# Design review: a nanobody against Paenibacillus acyl carrier protein

## The starting design and how it sits

The starting design is a 124-residue nanobody that meets its target, an acyl carrier protein from Paenibacillus, through the CDR1 and CDR3 loops.

Target sequence: MDQNHLYKIIRETVSLYIEEYDDDTNLLGITPVRNIIYILSDLEKGLSFVIDDFFINEVKQFSIDNLCKVIPKYLFQTANN

Starting nanobody: QVQLVESGGGLVQAGDSLRVSCAGSGFFFSDFEMGWFRQAPGKEREFVASISPDGSTDYADSVRGRFTISRDNAESMMYLQMNSLKPEDTAVYYCAARLVLFRGGRRLVFLDYWGQGTQVTVSS

A model of the two together, with the target as the first chain:
Amino acid sequence: MDQNHLYKIIRETVSLYIEEYDDDTNLLGITPVRNIIYILSDLEKGLSFVIDDFFINEVKQFSIDNLCKVIPKYLFQTANN
Amino acid sequence: QVQLVESGGGLVQAGDSLRVSCAGSGFFFSDFEMGWFRQAPGKEREFVASISPDGSTDYADSVRGRFTISRDNAESMMYLQMNSLKPEDTAVYYCAARLVLFRGGRRLVFLDYWGQGTQVTVSS
């Protein structure tokens, strides 16, 4: 999966719950915890991976930039057209 | 933009009481587990007390019965009332905030946020 496609998926997911943000915005500071739960659930489902404590610790600041940097490490390699 | 700011530290005598405060901003305070940690010179940072979103508290054995943690979610404040202070309580006291989520039977613990600390000095 290329970075542009991953950014698109992550931004689309976050935008379901949060109206205003930048890619480097710490999402934990700008939305109630319920929305963080929904975002995590949608990302797991949409990208077919499991979010655990190791993932959360590696992401550090919960931003779109950091999610996009870390998520590929938790996916199986796939061949996409 | 997440900020934790401690205040209320100072120099006191053994046996005195002191209250330190932590002001939180830039996050939904009531969703977070809040805590106090301390670090004396040459020692590792150690847990002092925590208070969950639902108000449940926990204390290190060394402070239990002397210290009381509390929170005011409406004002985004956390407090540590320290009674019967001893010289060994001398440390920099840090406010911490942690988000803990339970999801699909899993416990997810987000990275802690920390304040800059407030000095408490207890002379004999």

Residues are numbered sequentially along each chain, not by an antibody scheme. All structures and binding outcomes here are computed, not measured in the lab.

In CDR1, binder F28 rests on target T31 and P32, while binder D31 lies against target V33 and hydrogen-bonds to its backbone. In CDR3, binder L99, L101 and F110 cover a hydrophobic surface formed by target L28, V33, I37, I56 and F62. Binder R103 reaches along a helix to form a salt bridge with target E44, and binder Y113 hydrogen-bonds to target N26.

## CDR3 and the hydrophobic surface

F110Y adds a hydroxyl to the binder ring that sits against target L28, I56 and F62. If tested, it should come out about level with the starting design. The pose shifts, and the tyrosine only grazes target D53 and I56. CDR1 gains contact with target G29 while binder R103 loses some of its hold on the helix, so gains and losses may cancel. The starting design remains the best so far.

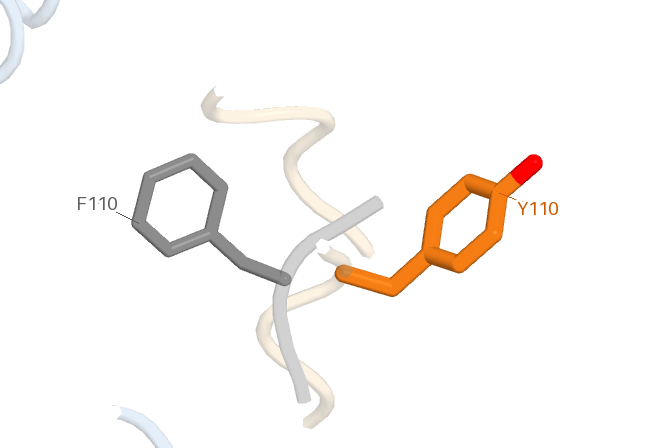
Binder substitution F110Y, with the old binder laid onto the new pose; close-ups show old side chains in gray, new ones in orange and any target residues in blue. In every panel, a dashed line is a polar contact in that particular model; the text goes by what most predictions agree on, which may be fewer bonds.

F27N/L99E/L101W/R106L changes binder L99, which touches target L28 and V33, and binder L101, which touches target V33 and I37. Binder F27 and R106 make only glancing contact. Relative to the best design so far, this one is predicted to bind worse. Its placement is uncertain, but a charge and a bulky ring may both fit poorly where leucines met hydrophobic side chains.

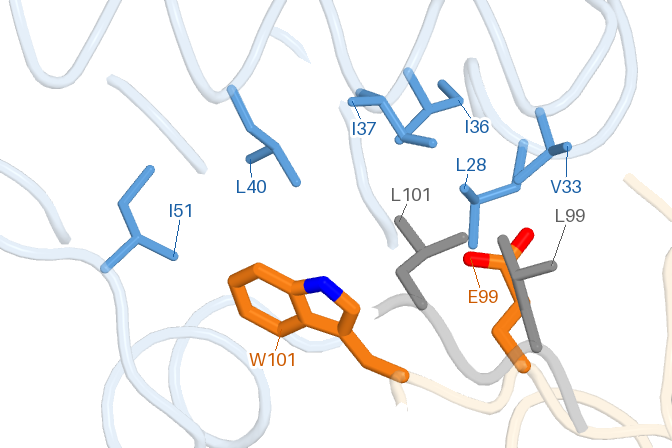
Binder L101W and L99E laid onto the earlier pose, beside target L28, V33, I36, I37, L40 and I51.

## CDR1 and the edges of the site

F28W/F32Y/R103S/R107Y alters the ring on target T31 and P32 and removes the arginine spanning target I37, L40, S41 and E44. Binder F32 and R107 only brush target L28 and D53, respectively. Against the target, the combination is expected to make a worse binder. No reliable pose emerges, and the loss cannot be assigned to any one substitution.

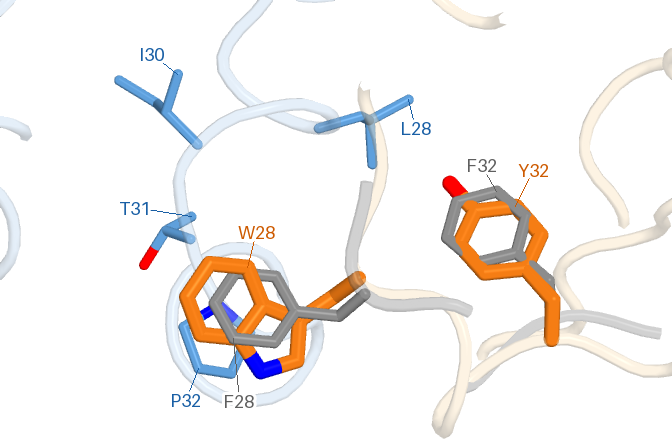
Binder F28W and F32Y with target L28, I30, T31 and P32.

F32D replaces the binder ring that brushes target L28 with a short acidic side chain. Introducing it lowers the predicted affinity. The new contacts are uncertain, but a carboxylate is plausibly a poor neighbor for leucine, which offers nothing to offset the water a charge must shed.

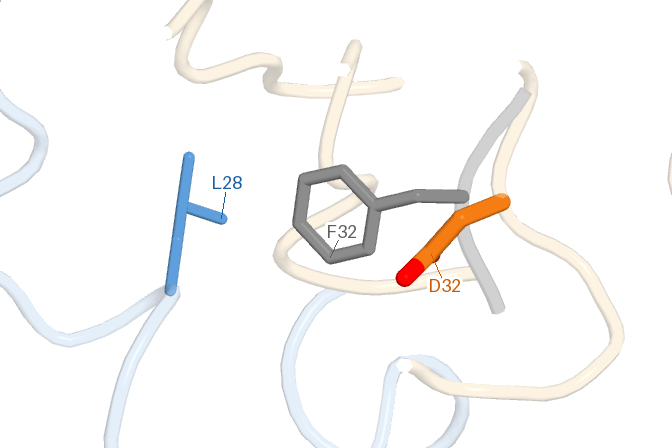
Binder F32D laid onto the earlier pose, next to target L28.

G26R/R103T/L108I/Y113A changes a glycine near target G29, the arginine paired with target E44, a leucine on target D52 and the tyrosine bonded to target N26. In the prediction, this variant looks like a worse binder than the best design so far. It cannot be placed with confidence, and the loss of polar contacts is only one possible cause.

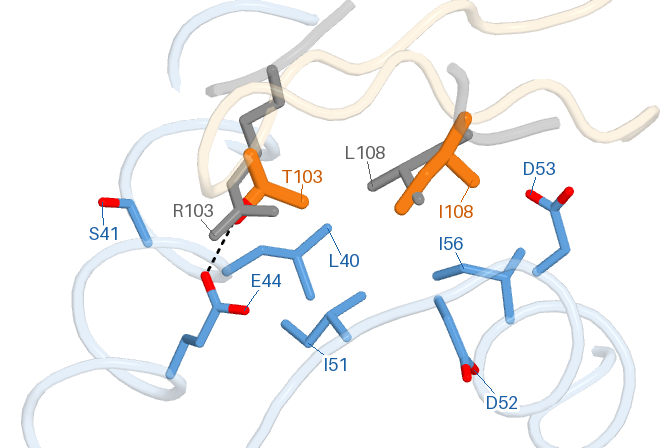
Binder R103T and L108I among target L40, S41, E44, I51, D52, D53 and I56.

D31P/Y113N replaces the binder residues that hydrogen-bond to the backbone of target V33 and to target N26. If tested, it is expected to fall behind the best design so far. Its pose is unresolved. Proline may distort CDR1, or asparagine may be too short to reach the tyrosine's partner.

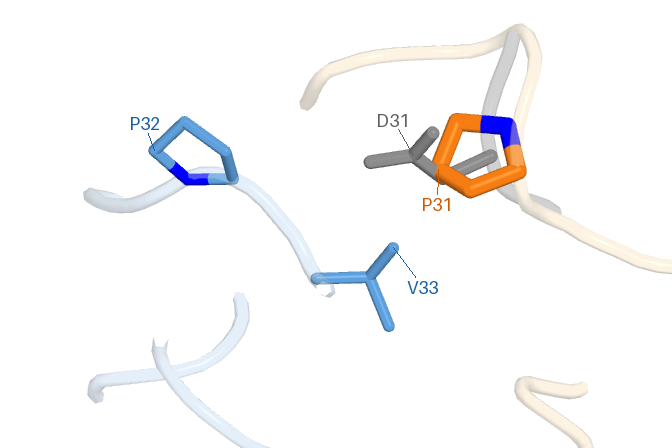
Binder D31P beside target P32 and V33.

F28N/F32Y puts a small polar residue in place of the ring on target T31 and P32, and adds a hydroxyl to the ring near target L28. Relative to the best design so far, the pair is predicted to bind more weakly. There is no dependable structure to inspect, though lost packing against the target proline is a reasonable guess.

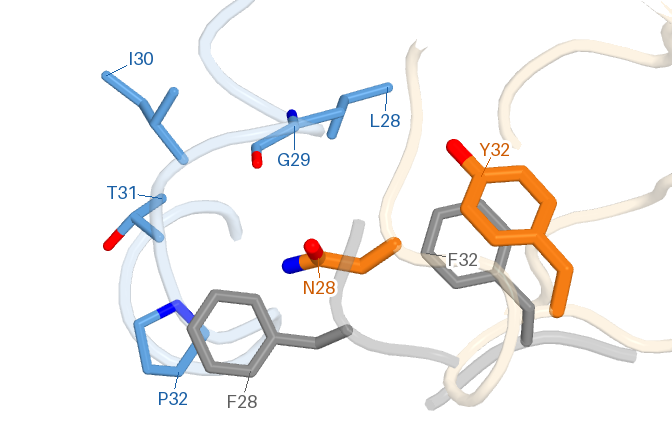
Binder F28N and F32Y along target L28 through P32.

F28G/R107K strips away the side chain on target T31 and P32, while keeping a positive charge near target D53. This makes for a worse binder in the computation, with no settled pose. Glycine offers little packing surface and may loosen CDR1, although the lysine could also contribute.

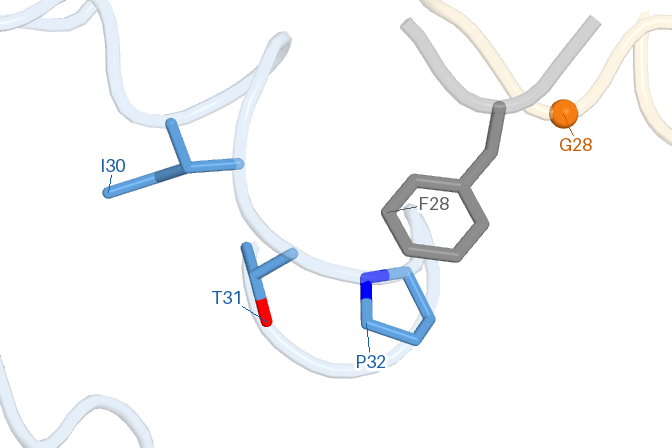
Binder F28G opposite target I30, T31 and P32.

F28L/R103Q trades the ring on target T31 and P32 for a branched hydrophobe and neutralizes the partner of target E44. Introducing the pair reduces the modelled affinity. The resulting contacts cannot be trusted, and either the missing ring or the missing arginine could be responsible.

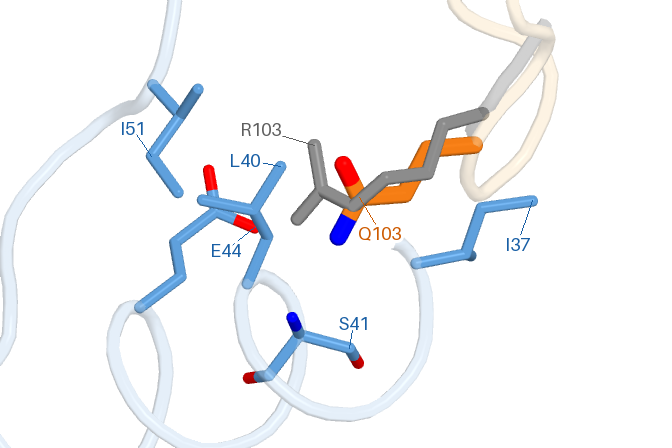
Binder R103Q with target I37, L40, S41, E44 and I51.

## The aromatic side chains around target L28 and P32

F27T changes a binder ring that only skims target L28 and G29. As modelled, the variant looks like a worse binder than the best design so far. Its position on the target is unclear, and the slight original contact does not explain the loss. The phenylalanine may help shape CDR1.

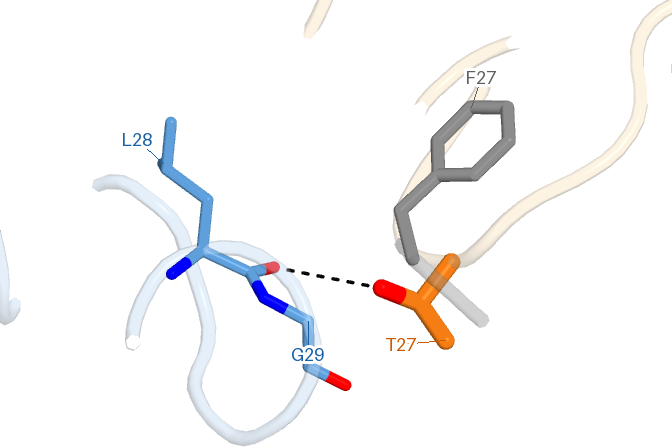
Binder F27T near target L28 and G29.

F110S substitutes a small polar side chain for the ring against target L28, I56 and F62. If tested, it should come out behind the best design so far. No convincing pose is found. Since tyrosine is tolerated here and serine is not, this position probably needs a large side chain to cover the hydrophobic surface.

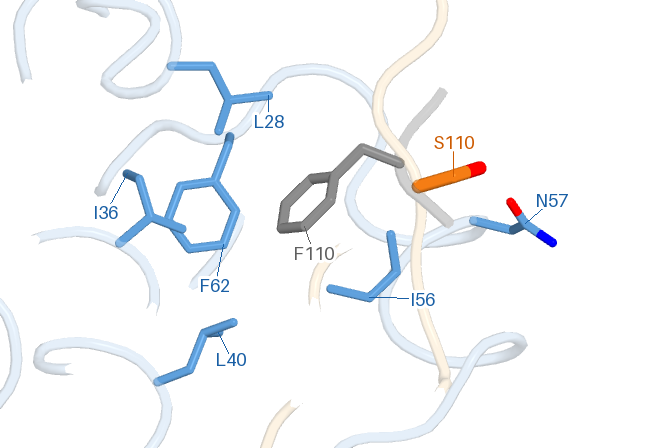
Binder F110S laid onto the earlier pose, facing target L28, I36, L40, I56, N57 and F62.

F27M/L101M/V109N/F110Y alters the ring skimming target L28 and G29, the leucine on target V33 and I37, the valine whose backbone bonds to target D53, and the ring on target L28, I56 and F62. Relative to the best design so far, predicted binding is worse, and the pose is uncertain. F110Y alone is neutral, which points to the other substitutions or to their combination with it.

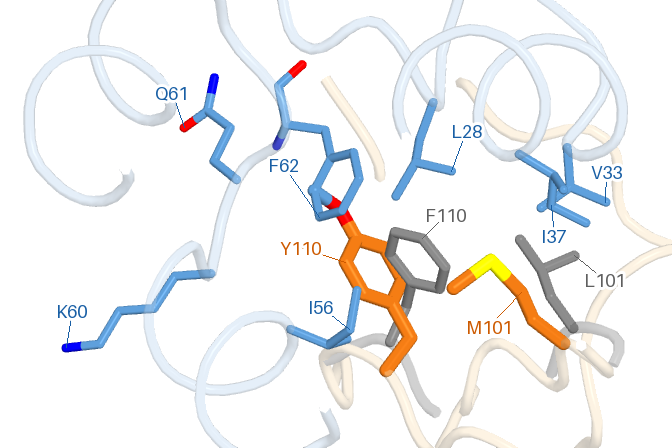
Binder F110Y and L101M with target L28, V33, I37, I56, K60, Q61 and F62.

F28V changes only the binder ring lying on target T31 and P32. Against the target, it is predicted to make a worse binder. Although the variant cannot be reliably positioned, the result suggests that hydrophobicity alone is insufficient here. Aromatic faces stack well on proline, and valine has neither the flat surface nor the reach.

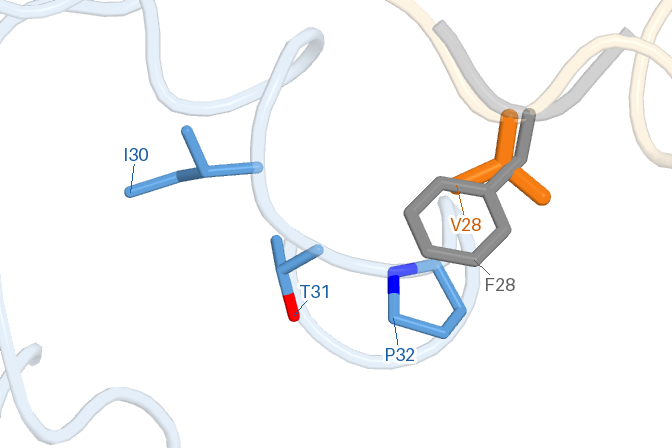
Binder F28V beside target I30, T31 and P32.

F32W enlarges the binder ring that just reaches target L28. Introducing it raises the predicted affinity by a large margin. The tryptophan now sits firmly against that leucine, and its broader ring probably fills space that phenylalanine leaves open. This also fits the poor result with aspartate. The gain comes despite lost hydrogen bonds from binder R103 to target S41 and from the binder V109 backbone to target D53. F32W is carried forward as the best design so far.

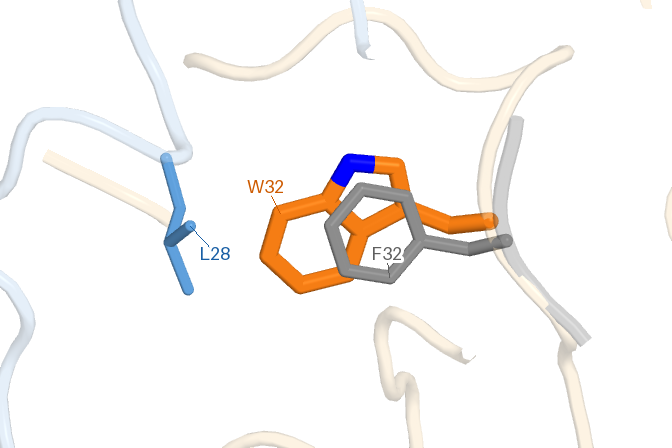
Binder F32W with target L28.

## CDR3 along the helix bearing target L40 and E44

R103L/V109A is made on the F32W design. There, binder R103 lies on target I37 and L40 and pairs with target E44, while binder V109 grazes target I56 and N57. The variant is predicted to be a better binder than the best design so far.

Binder L103 nestles against target L40, S41, E44 and I51, and the backbone of binder A109 restores the hydrogen bond to target D53. Binder L101 also gains contact with target I36 and L40. Closer hydrophobic packing may outweigh the lost salt bridge, though neither substitution is tested alone. Both are carried forward.

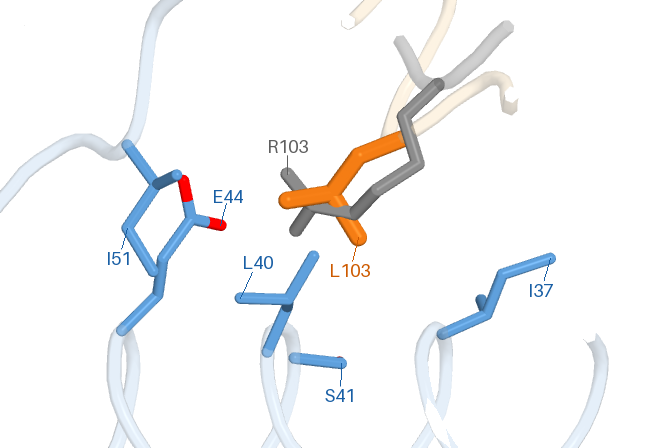
Binder R103L against target I37, L40, S41, E44 and I51.

## Both loops around target P32 and V33

F28Y/D31E/L101I/D112Y is made on the F32W/R103L/V109A design. In that design, binder F28 touches target I30, T31 and P32, and binder D31 touches target V33 and bonds to its backbone. Binder L101 contacts target V33, I36, I37 and L40, while binder D112 has no consistent partner. If tested, the new design should come out ahead of the best so far.

Binder Y28 keeps a ring on target T31 and P32. Binder E31 retains the contacts with target V33 and adds target P32, perhaps through its extra length. Binder I101 keeps only target I37, but binder L99 and F110 now reach target I36. Binder Y112 makes no steady contact. The gain may reflect repacking across both loops and cannot be credited to one substitution. All four are kept.

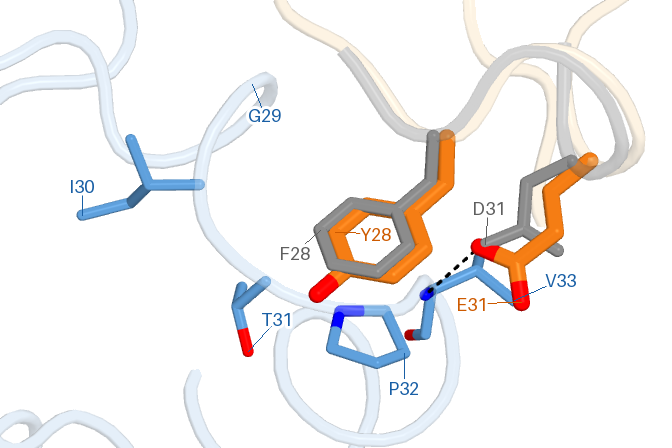
Binder F28Y and D31E along target G29 through V33.

## The whole interface

The best design overall carries F28Y/D31E/F32W/L101I/R103L/V109A/D112Y. It is predicted to bind far better than the start, and its modelled interface is confident.

Final nanobody: QVQLVESGGGLVQAGDSLRVSCAGSGFYFSEWEMGWFRQAPGKEREFVASISPDGSTDYADSVRGRFTISRDNAESMMYLQMNSLKPEDTAVYYCAARLVIFLGGRRLAFLYYWGQGTQVTVSS

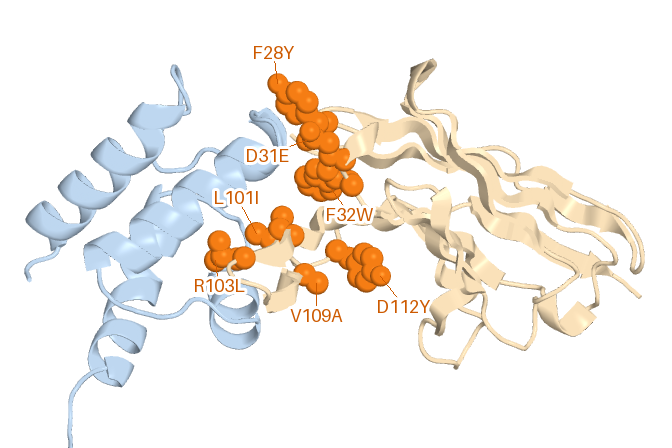
The final complex, with the target in pale blue, the binder in pale orange and side chains that differ from the start as orange spheres.

The predictions favor broad hydrophobic coverage of this target. In CDR1, the clearest preference is tryptophan at binder position 32, against target L28. The favored designs also keep phenylalanine at binder position 27, phenylalanine or tyrosine at 28 over target T31 and P32, and aspartate or glutamate at 31 to bond with the backbone of target V33.

In CDR3, they favor aliphatic side chains at binder positions 99, 101 and 103, along target V33 to E44, and a ring at 110 against target L28, I36, I56 and F62. Around this core in the final model, binder L108 rests on target I51, D52 and I56, and binder L111 on target K60. Binder R106 now supplies the salt bridge to target E44, and binder Y113 keeps its hydrogen bond to target N26.

The single substitutions argue against shrinking the rings at binder positions 27, 28 and 110, or placing an acid at 32. A charge at binder position 99 and proline at 31 also look unfavorable in the predictions, though that evidence comes only from combined substitutions.